The target is muconolactone delta-isomerase from Nocardiaceae.

Target sequence: MKFLVTGTFVPEADHETHMDAERRRVRELKEQGVLEQAFRRADRTGAYLIVDAPSITDVEKAIATLPFVETGIMEADIEEIESLDFIWAS

Starting nanobody, numbered sequentially along the chain: QVQLVESGGGLVQAGGSLRLSCAASGSISRIYSMGWYRQAPGKQREVVATSNSYGITYYADSVKGRFTISRDNDKNTVDLQMNNLKPEDTADYYCRAGISDGGGPREDYWGQGTQVTVSS

Here is the predicted structure of the unmutated complex.
């Protein structure tokens, strides 16, 4: 199943302190095949993650291991999504 | 609309305690987190403590061990118990919440603030 995770920092959060740890954990999730793709908002207020997992509970477990979530400075929303690639895939 | 209403500020001697309370009301679909911020004169607003919907709490280093944040999800309230207060804790304290109202996107909501003054 595929999920869109939308993360937004709480106001005035010092996320720079946690950036190196966040990037290491993001890399690990990518290598594990959990994270398909990640995007940072251009205004740097948060991120979008495309996650492959068997259930929303598994997504919750995975994102709970991200330092920004573990420290409580990022608010996350999780929505199940489906690919529309069938539109251009013959 | 969503409103945040704060209470509990005041004047206290150093070493004393205060409890701040904040209640969210209105058309609330989801509360992502609630927390407390403060701003002293001439300084930038800073985060004091937050509590998210998973029960994860964050504290600024300057308040760890002295302040305790707690939520009541049934009442949509967040409290800040402030113990062993110091003059440097003097500030305007603001409740903030990340809320989706009426099924819309998550947005920031702020209270009007309550003054805490800690005298030597």
């Amino acid at each position: 199943m595929k999920f869109l995770v939308t993360g937004t920092f709480v106001p005035e959060a010092d996320h720079e302190t946690h950036m190196d740890a966040e990037r290491r954990r993001v890399r690990e999730l990518k290598e594990q095949g959990v994270l398909e793709q990640a995007f940072r908002r251009a205004d740097r207020t948060g991120a979008y993650l495309i996650v492959d997992a068997p259930s929303i509970t598994d997504v919750e477990k995975a994102i709970a291991t991200l330092p920004f979530v573990e420290t409580g400075i990022m608010e996350a929303d999780i929505e199940e999504i489906e690919s529309l690639d069938f539109i251009w895939a013959s | 609309q969503v409103q945040l209403v704060e209470s509990g500020g005041g004047l206290v001697q150093a070493g004393g305690s205060l409890r701040l309370s904040c209640a969210a009301s209105g058309s609330i679909s989801r509360i992502y987190s609630m927390g407390w911020y403060r701003q002293a004169p001439g300084k930038q607003r800073e985060v004091v403590a937050t509590s998210n919907s998973y029960g994860i709490t964050y504290y600024a280093d300057s308040v760890k061990g002295r302040f305790t944040i707690s939520r009541d999800n049934d009442k949509n309230t967040v409290d800040l118990q402030m113990n062993n207060l110091k003059p440097e804790d003097t500030a305007d304290y603001y409740c903030r919440a990340g809320i989706s109202d009426g099924g819309g996107p998550r947005e920031d909501y702020w209270g009007q603030g309550t003054q805490v003054t800690v005298s030597s």

All structures here are computed, and every effect on binding is predicted from their interfaces rather than measured.

Consider S33K, G98Y and R106Y together in the nanobody. Relative to the parent, here the starting design, predicted affinity falls sharply. In the parent, Ser33 in CDR1 hydrogen-bonds to target Glu75, Arg106 in CDR3 forms a salt bridge with it, and Gly98 lies at its edge. The mutant cannot be placed reliably on the target. Disturbing the partners of Glu75 may be the cause, but no single change can be blamed.

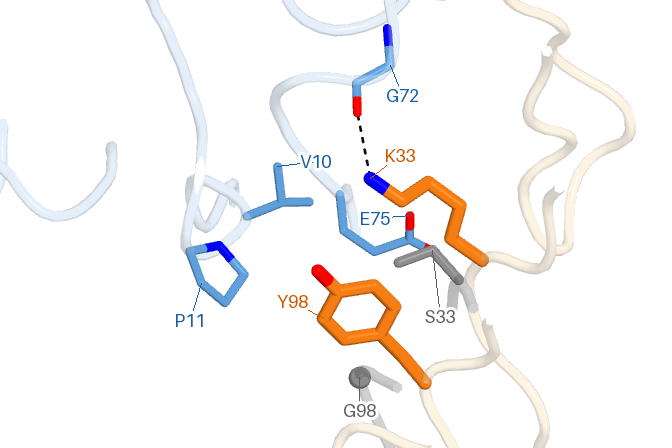
S33K and G98Y near target Val10, Pro11, Gly72 and Glu75, with old side chains gray, new ones orange and target residues blue. In every panel, a dashed line is a polar contact in that particular model; the discussion ignores those that don't recur across predictions.

Following N52L, the target is predicted to be bound worse than by the parent. Asn52 in CDR2 only grazes target Val69 and Gly72. The leucine mutant has no dependable bound structure, so contacts cannot explain the loss.

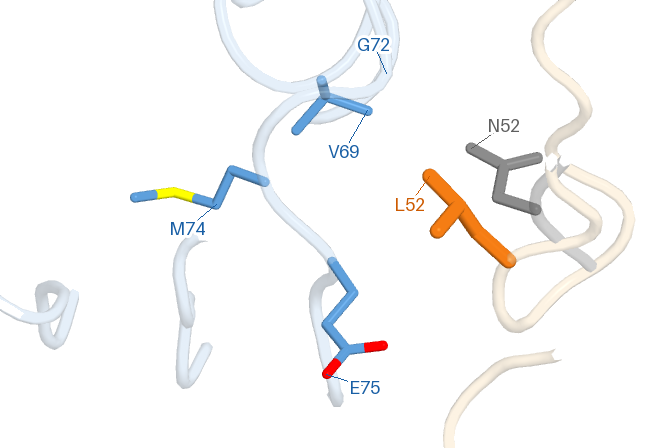
N52L beside target Val69, Gly72, Met74 and Glu75.

Grafting Y32L, N52L and I56G onto the parent greatly improves its predicted grip. Leu52 now rests against target Val69, Gly72, Met74 and Glu75, a patch whose nonpolar groups should suit leucine. Ile56 made little contact, whereas Gly56 forms a main-chain hydrogen bond with target Val69. Leu32 in CDR1 lies against target Glu75 and Asp77, as the tyrosine did. Elsewhere, Ser100 gains a hydrogen bond to target Asp77, and Arg30 loses one to target Ala76.

Since N52L alone was unfavorable, context matters: perhaps glycine lets CDR2 settle closer. All three changes are carried forward in the new parent.

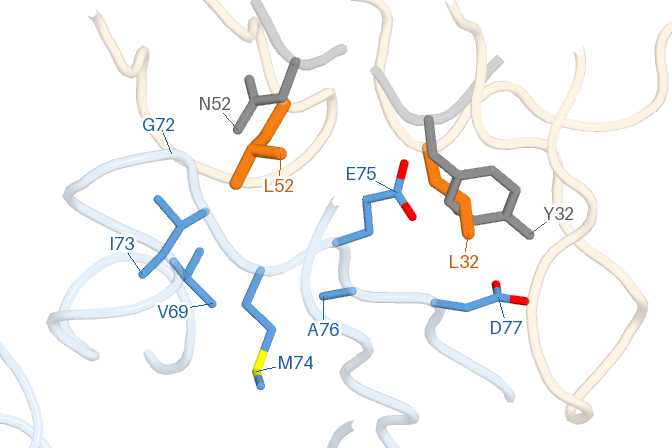
N52L and Y32L with target Val69, Gly72, Met74, Glu75 and Asp77.

Consider S100R in CDR3. Predicted affinity stays about level with the parent's. Serine's hydrogen bond to target Asp77 gives way to salt bridges with target Asp77 and Glu79. The charges match, but burying them and ordering a long side chain may cost what the pairing earns. Ser100 stays.

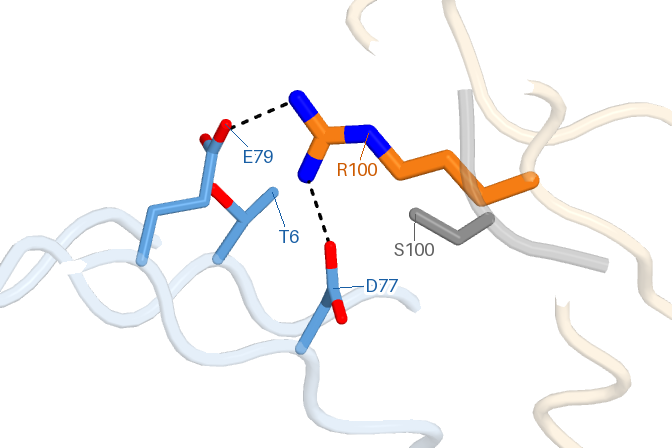
S100R near target Thr6, Asp77 and Glu79.

Following L52I, Y54F and S100R, the target is expected to be bound about as well as by the parent. Tyr54 in CDR2 leaned only on target Glu60, while phenylalanine also reaches target Ile63, Ala76 and Ile78. Ile52, however, loses target Val69, and Arg100 repeats its salt bridges. Gains and losses may cancel, and the parent is kept.

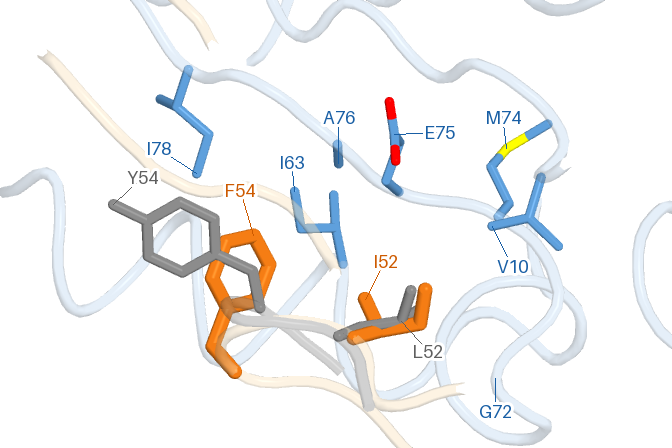
L52I and Y54F with target Ile63, Gly72, Met74, Ala76 and Ile78.

Grafting G56Q onto the parent greatly loosens its modelled grip. The glutamine lies against target Glu70, and the main-chain hydrogen bond to target Val69 disappears. This isolated change suggests that a side chain here hinders the close approach of CDR2, or disfavors a backbone shape that glycine adopts easily.

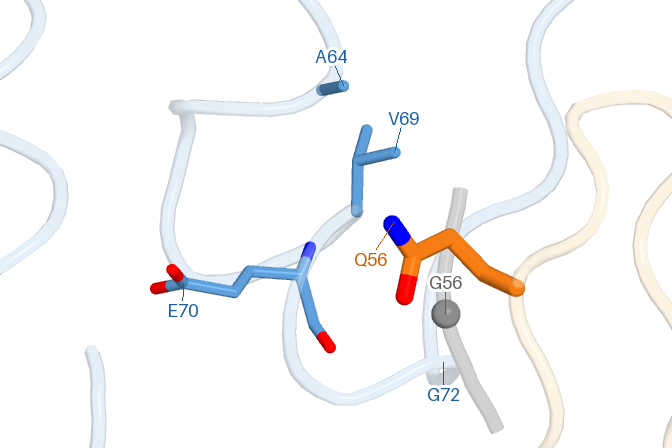
G56Q beside target Ala64, Val69, Glu70 and Gly72.

Consider L52H, Y54L and G56T. Predicted affinity drops far below the parent's. His52 hydrogen-bonds to the backbone of target Gly72 but gives up target Val69 and Met74. Leu54 adds contact with target Ile63. Thr56 still hydrogen-bonds to the backbone of target Val69, so that bond is no guarantee of a good fit. Poorer packing at 52 and the loss of glycine are both plausible causes, though neither is isolated.

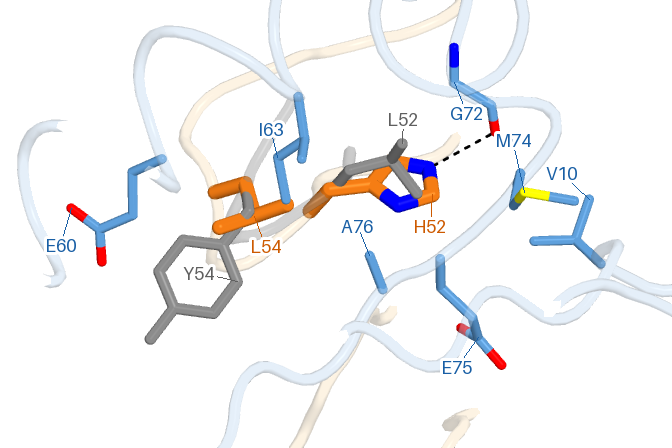
L52H and Y54L with target Glu60, Ile63, Gly72, Met74 and Glu75.

Following L32H, Y58R and G98L, predicted binding is far worse than the parent's, and the complex is too uncertain to read. In the parent, Tyr58 in CDR2 covers target Gly72 and Ile73, while Leu32 and Gly98 sit by target Glu75. Arginine may be a poor substitute for a ring over that nonpolar surface, or leucine may crowd position 98.

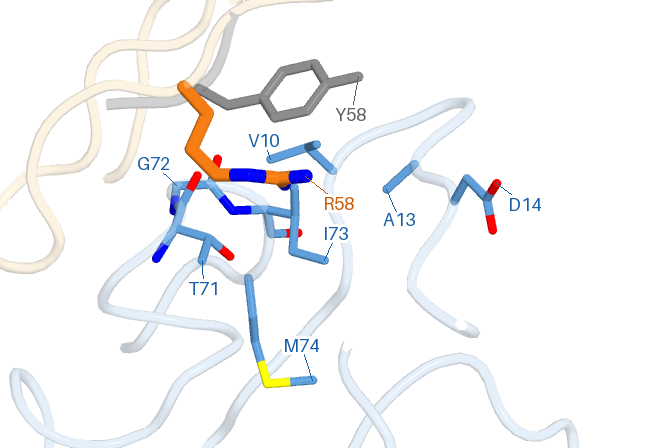
Y58R, laid onto the parent's pose, near target Thr71, Gly72, Ile73 and Met74.

Grafting T50V, G56Y and S100G onto the parent weakens its computed grip severely. Valine resembles Thr50 of CDR2 in shape but lacks the hydroxyl, and the hydrogen bond to the backbone of target Gly72 goes. Tyr56 trades the bond to target Val69 for contact with target Ala64 and Glu70. Gly100 cannot supply serine's bond to target Asp77, although the backbone of Gly102 picks one up. The new contacts apparently fail to compensate.

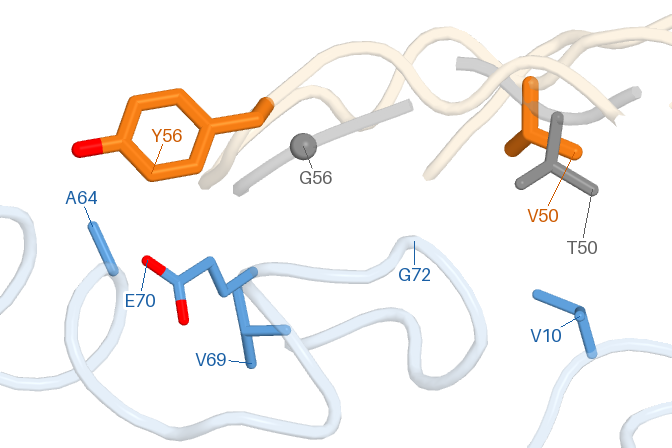
G56Y and T50V near target Val10, Ala64, Val69, Glu70 and Gly72.

Consider R30I, L52F and G102L. Predicted affinity is much lower than the parent's, with no trustworthy arrangement of the two proteins. Isoleucine cannot form the salt bridge that Arg30 in CDR1 makes with target Asp77. Phenylalanine may be too large for the site of Leu52, and Gly102 in CDR3 had hardly any contact to lose. Their shares in the loss are unknown.

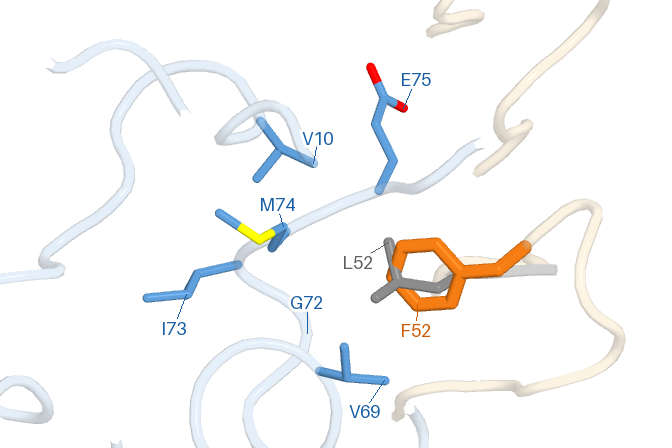
L52F among target Val10, Val69, Gly72, Met74 and Glu75.

Following R30D, S33M and L52D, the target is predicted to be bound far worse than by the parent. The mutant's position is unresolved, so we reason from the parent. Asp30 would face target Asp77 with like charge, Met33 lacks the hydroxyl that engages target Glu75, and Asp52 would put a negative charge into a largely nonpolar site beside that glutamate. Any of these could hurt.

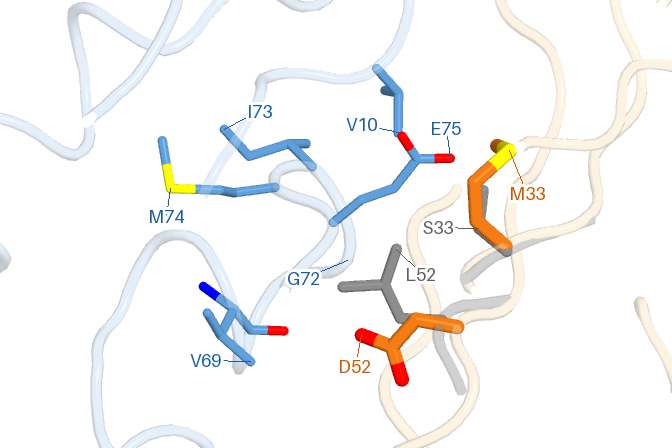
L52D and S33M, laid onto the parent's pose, near target Val69, Gly72, Met74 and Glu75.

Grafting Y54L onto the parent improves its predicted grip. Tyrosine touched only target Glu60, while leucine also meets Ile63 and Val69 on the target's helical surface, where a compact nonpolar side chain probably fits better. The gain comes even though Gly56 loses its hydrogen bond to target Val69. It also suggests that the earlier mutant containing Y54L suffered from its other changes. Leu54 joins the parent.

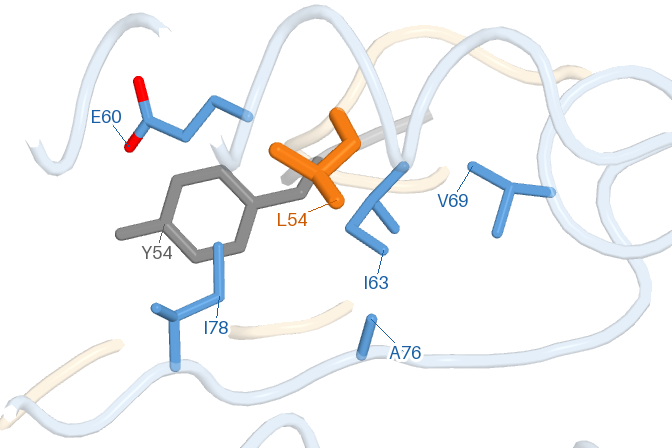
Y54L with target Glu60, Ile63, Val69, Ala76 and Ile78.

Consider R30S, T50W and G102H. Against the new parent, expected affinity falls steeply, and no reliable bound structure emerges. Ser30 cannot keep the salt bridge to target Asp77. Tryptophan puts a large ring where Thr50 hydrogen-bonds to target Gly72, and His102 adds bulk near target Asp77 and Glu79. Lost polar partners and crowding are both possible explanations.

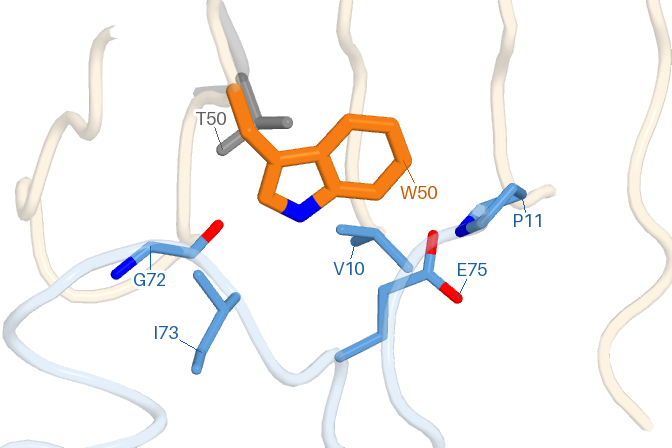
T50W, laid onto the parent's pose, near target Val10, Pro11, Gly72 and Ile73.

Following S33A, L54N and T57S, modelled binding is much poorer than the parent's, and the mutant's placement is uncertain. Alanine removes the hydroxyl that bonds to target Glu75, and asparagine offers a polar amide to target Ile63 and Val69. Thr57 in CDR2 only skims the target, so the first two changes are the likelier causes.

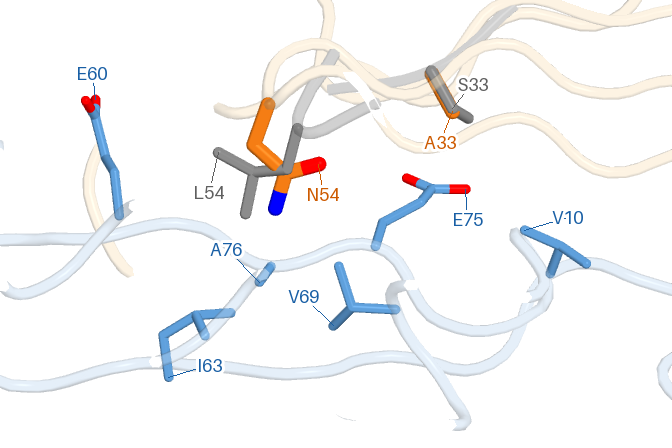
L54N and S33A near target Glu60, Ile63, Val69 and Glu75.

Grafting L32H onto the parent leaves its predicted grip essentially unchanged. Histidine lies against target Glu75 and Asp77, as leucine does and tyrosine did, while nearby hydrogen bonds come and go. Position 32 seems tolerant, which points to Y58R or G98L in the earlier mutant containing L32H. Leu32 is retained.

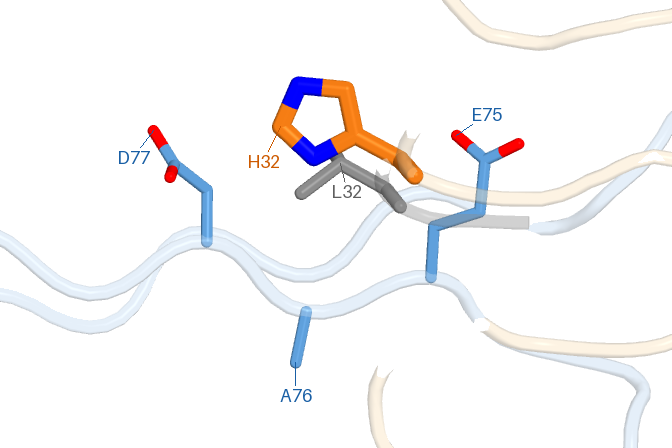
L32H beside target Glu75, Ala76 and Asp77.

Consider E107Q in CDR3. Predicted affinity is neither appreciably raised nor lowered. Neither side chain makes lasting contact with the target, which probably explains why removing a negative charge achieves little even against an acidic surface. The parent stands.

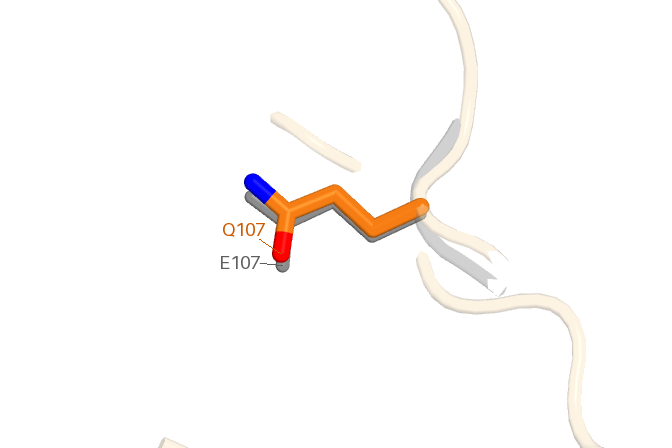
E107Q, with no target residue close enough to be drawn.

Following L52T, the target is expected to be bound worse than by the parent. Threonine keeps contact with target Gly72 but loses target Val69, Met74 and Glu75. The shorter, more polar side chain apparently leaves the site underfilled.

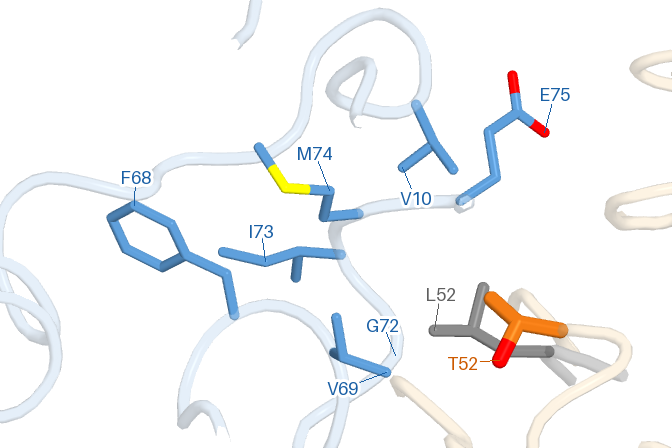
L52T among target Val69, Gly72, Met74 and Glu75.

Grafting L52N, T57R and G98R onto the parent loosens its predicted grip. Asn52 replaces leucine's packing with hydrogen bonds to the backbone of target Val69 and Met74, and Arg57 remains peripheral. Arg98 forms a salt bridge with target Glu75, so position 98 can accommodate a long side chain, but framework Arg45 loses its bridge to target Glu12. The added polar contacts seem not to repay what is lost.

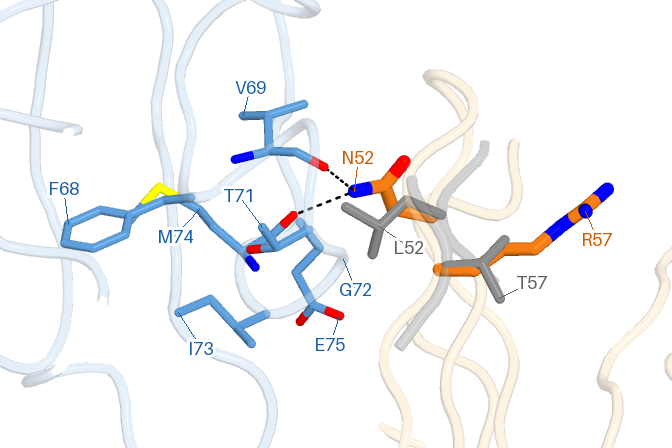
L52N and T57R near target Val69, Thr71, Gly72 and Met74.

Consider L52Y. Predicted affinity is far below the parent's, and the mutant finds no convincing position on the target. A rigid aromatic ring is probably too large for the space leucine occupies between target Val69 and Met74.

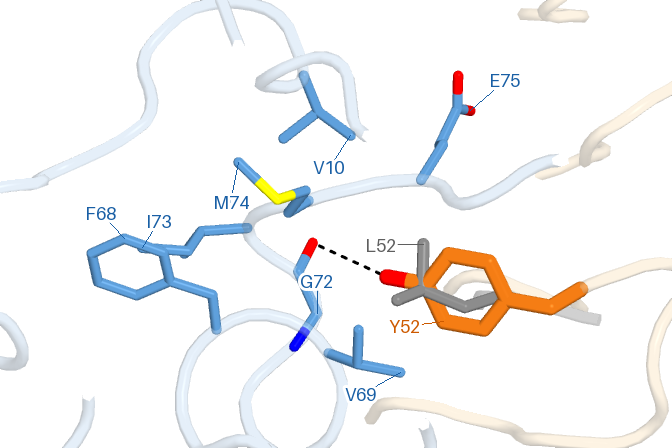
L52Y among target Phe68, Val69, Gly72, Met74 and Glu75.

The best design overall carries Y32L, N52L, Y54L and I56G. It has a confidently modelled interface and is predicted to bind far better than the starting nanobody.

Final sequence: QVQLVESGGGLVQAGGSLRLSCAASGSISRILSMGWYRQAPGKQREVVATSLSLGGTYYADSVKGRFTISRDNDKNTVDLQMNNLKPEDTADYYCRAGISDGGGPREDYWGQGTQVTVSS

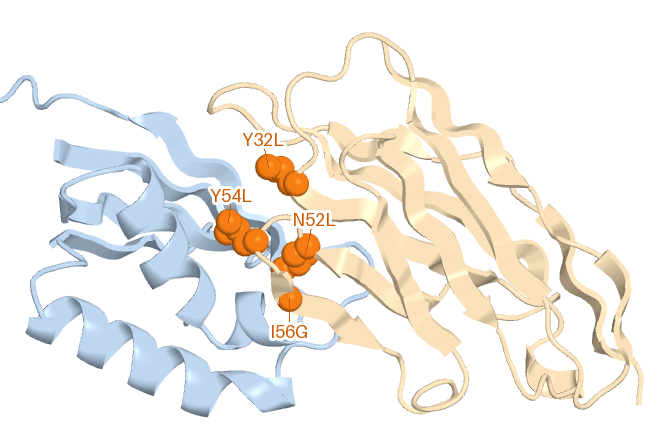
The final complex, with the target pale blue, the binder pale orange and side chains that differ from the start shown as orange spheres.

Against this target, the predictions favor medium-sized nonpolar side chains in CDR2. Leu52 covers target Val69, Gly72 and Met74, and Leu54 meets target Ile63 and Val69. Leucine at 52 is favored only in context, having first helped alongside Leu32 and Gly56. Isoleucine at 52 and phenylalanine at 54 appear tolerable together, whereas every mutant replacing Leu52 with a polar, charged or aromatic residue fares worse. Glycine is preferred at 56, perhaps for its size or flexibility, since its hydrogen bond is dispensable.

The target's acidic strand is met by hydroxyls and positive charges: binder Ser33, Arg96 and Arg106 at Glu75, and binder Arg30 and Ser100 at Asp77. Binder Thr50 hydrogen-bonds to target Gly72, binder Tyr58 covers target Ile73, and the framework's Tyr37, Arg45 and Trp110 hold the target's Pro11 and Glu12 loop. The predictions favor keeping these, although apart from Ser100 they were either changed only in combination or never changed. Positions 32, 100 and 107 allow some variety, and extra salt bridges bring no clear predicted gain. Above all, the models argue against an aromatic ring or a short polar side chain at 52, and against replacing Gly56.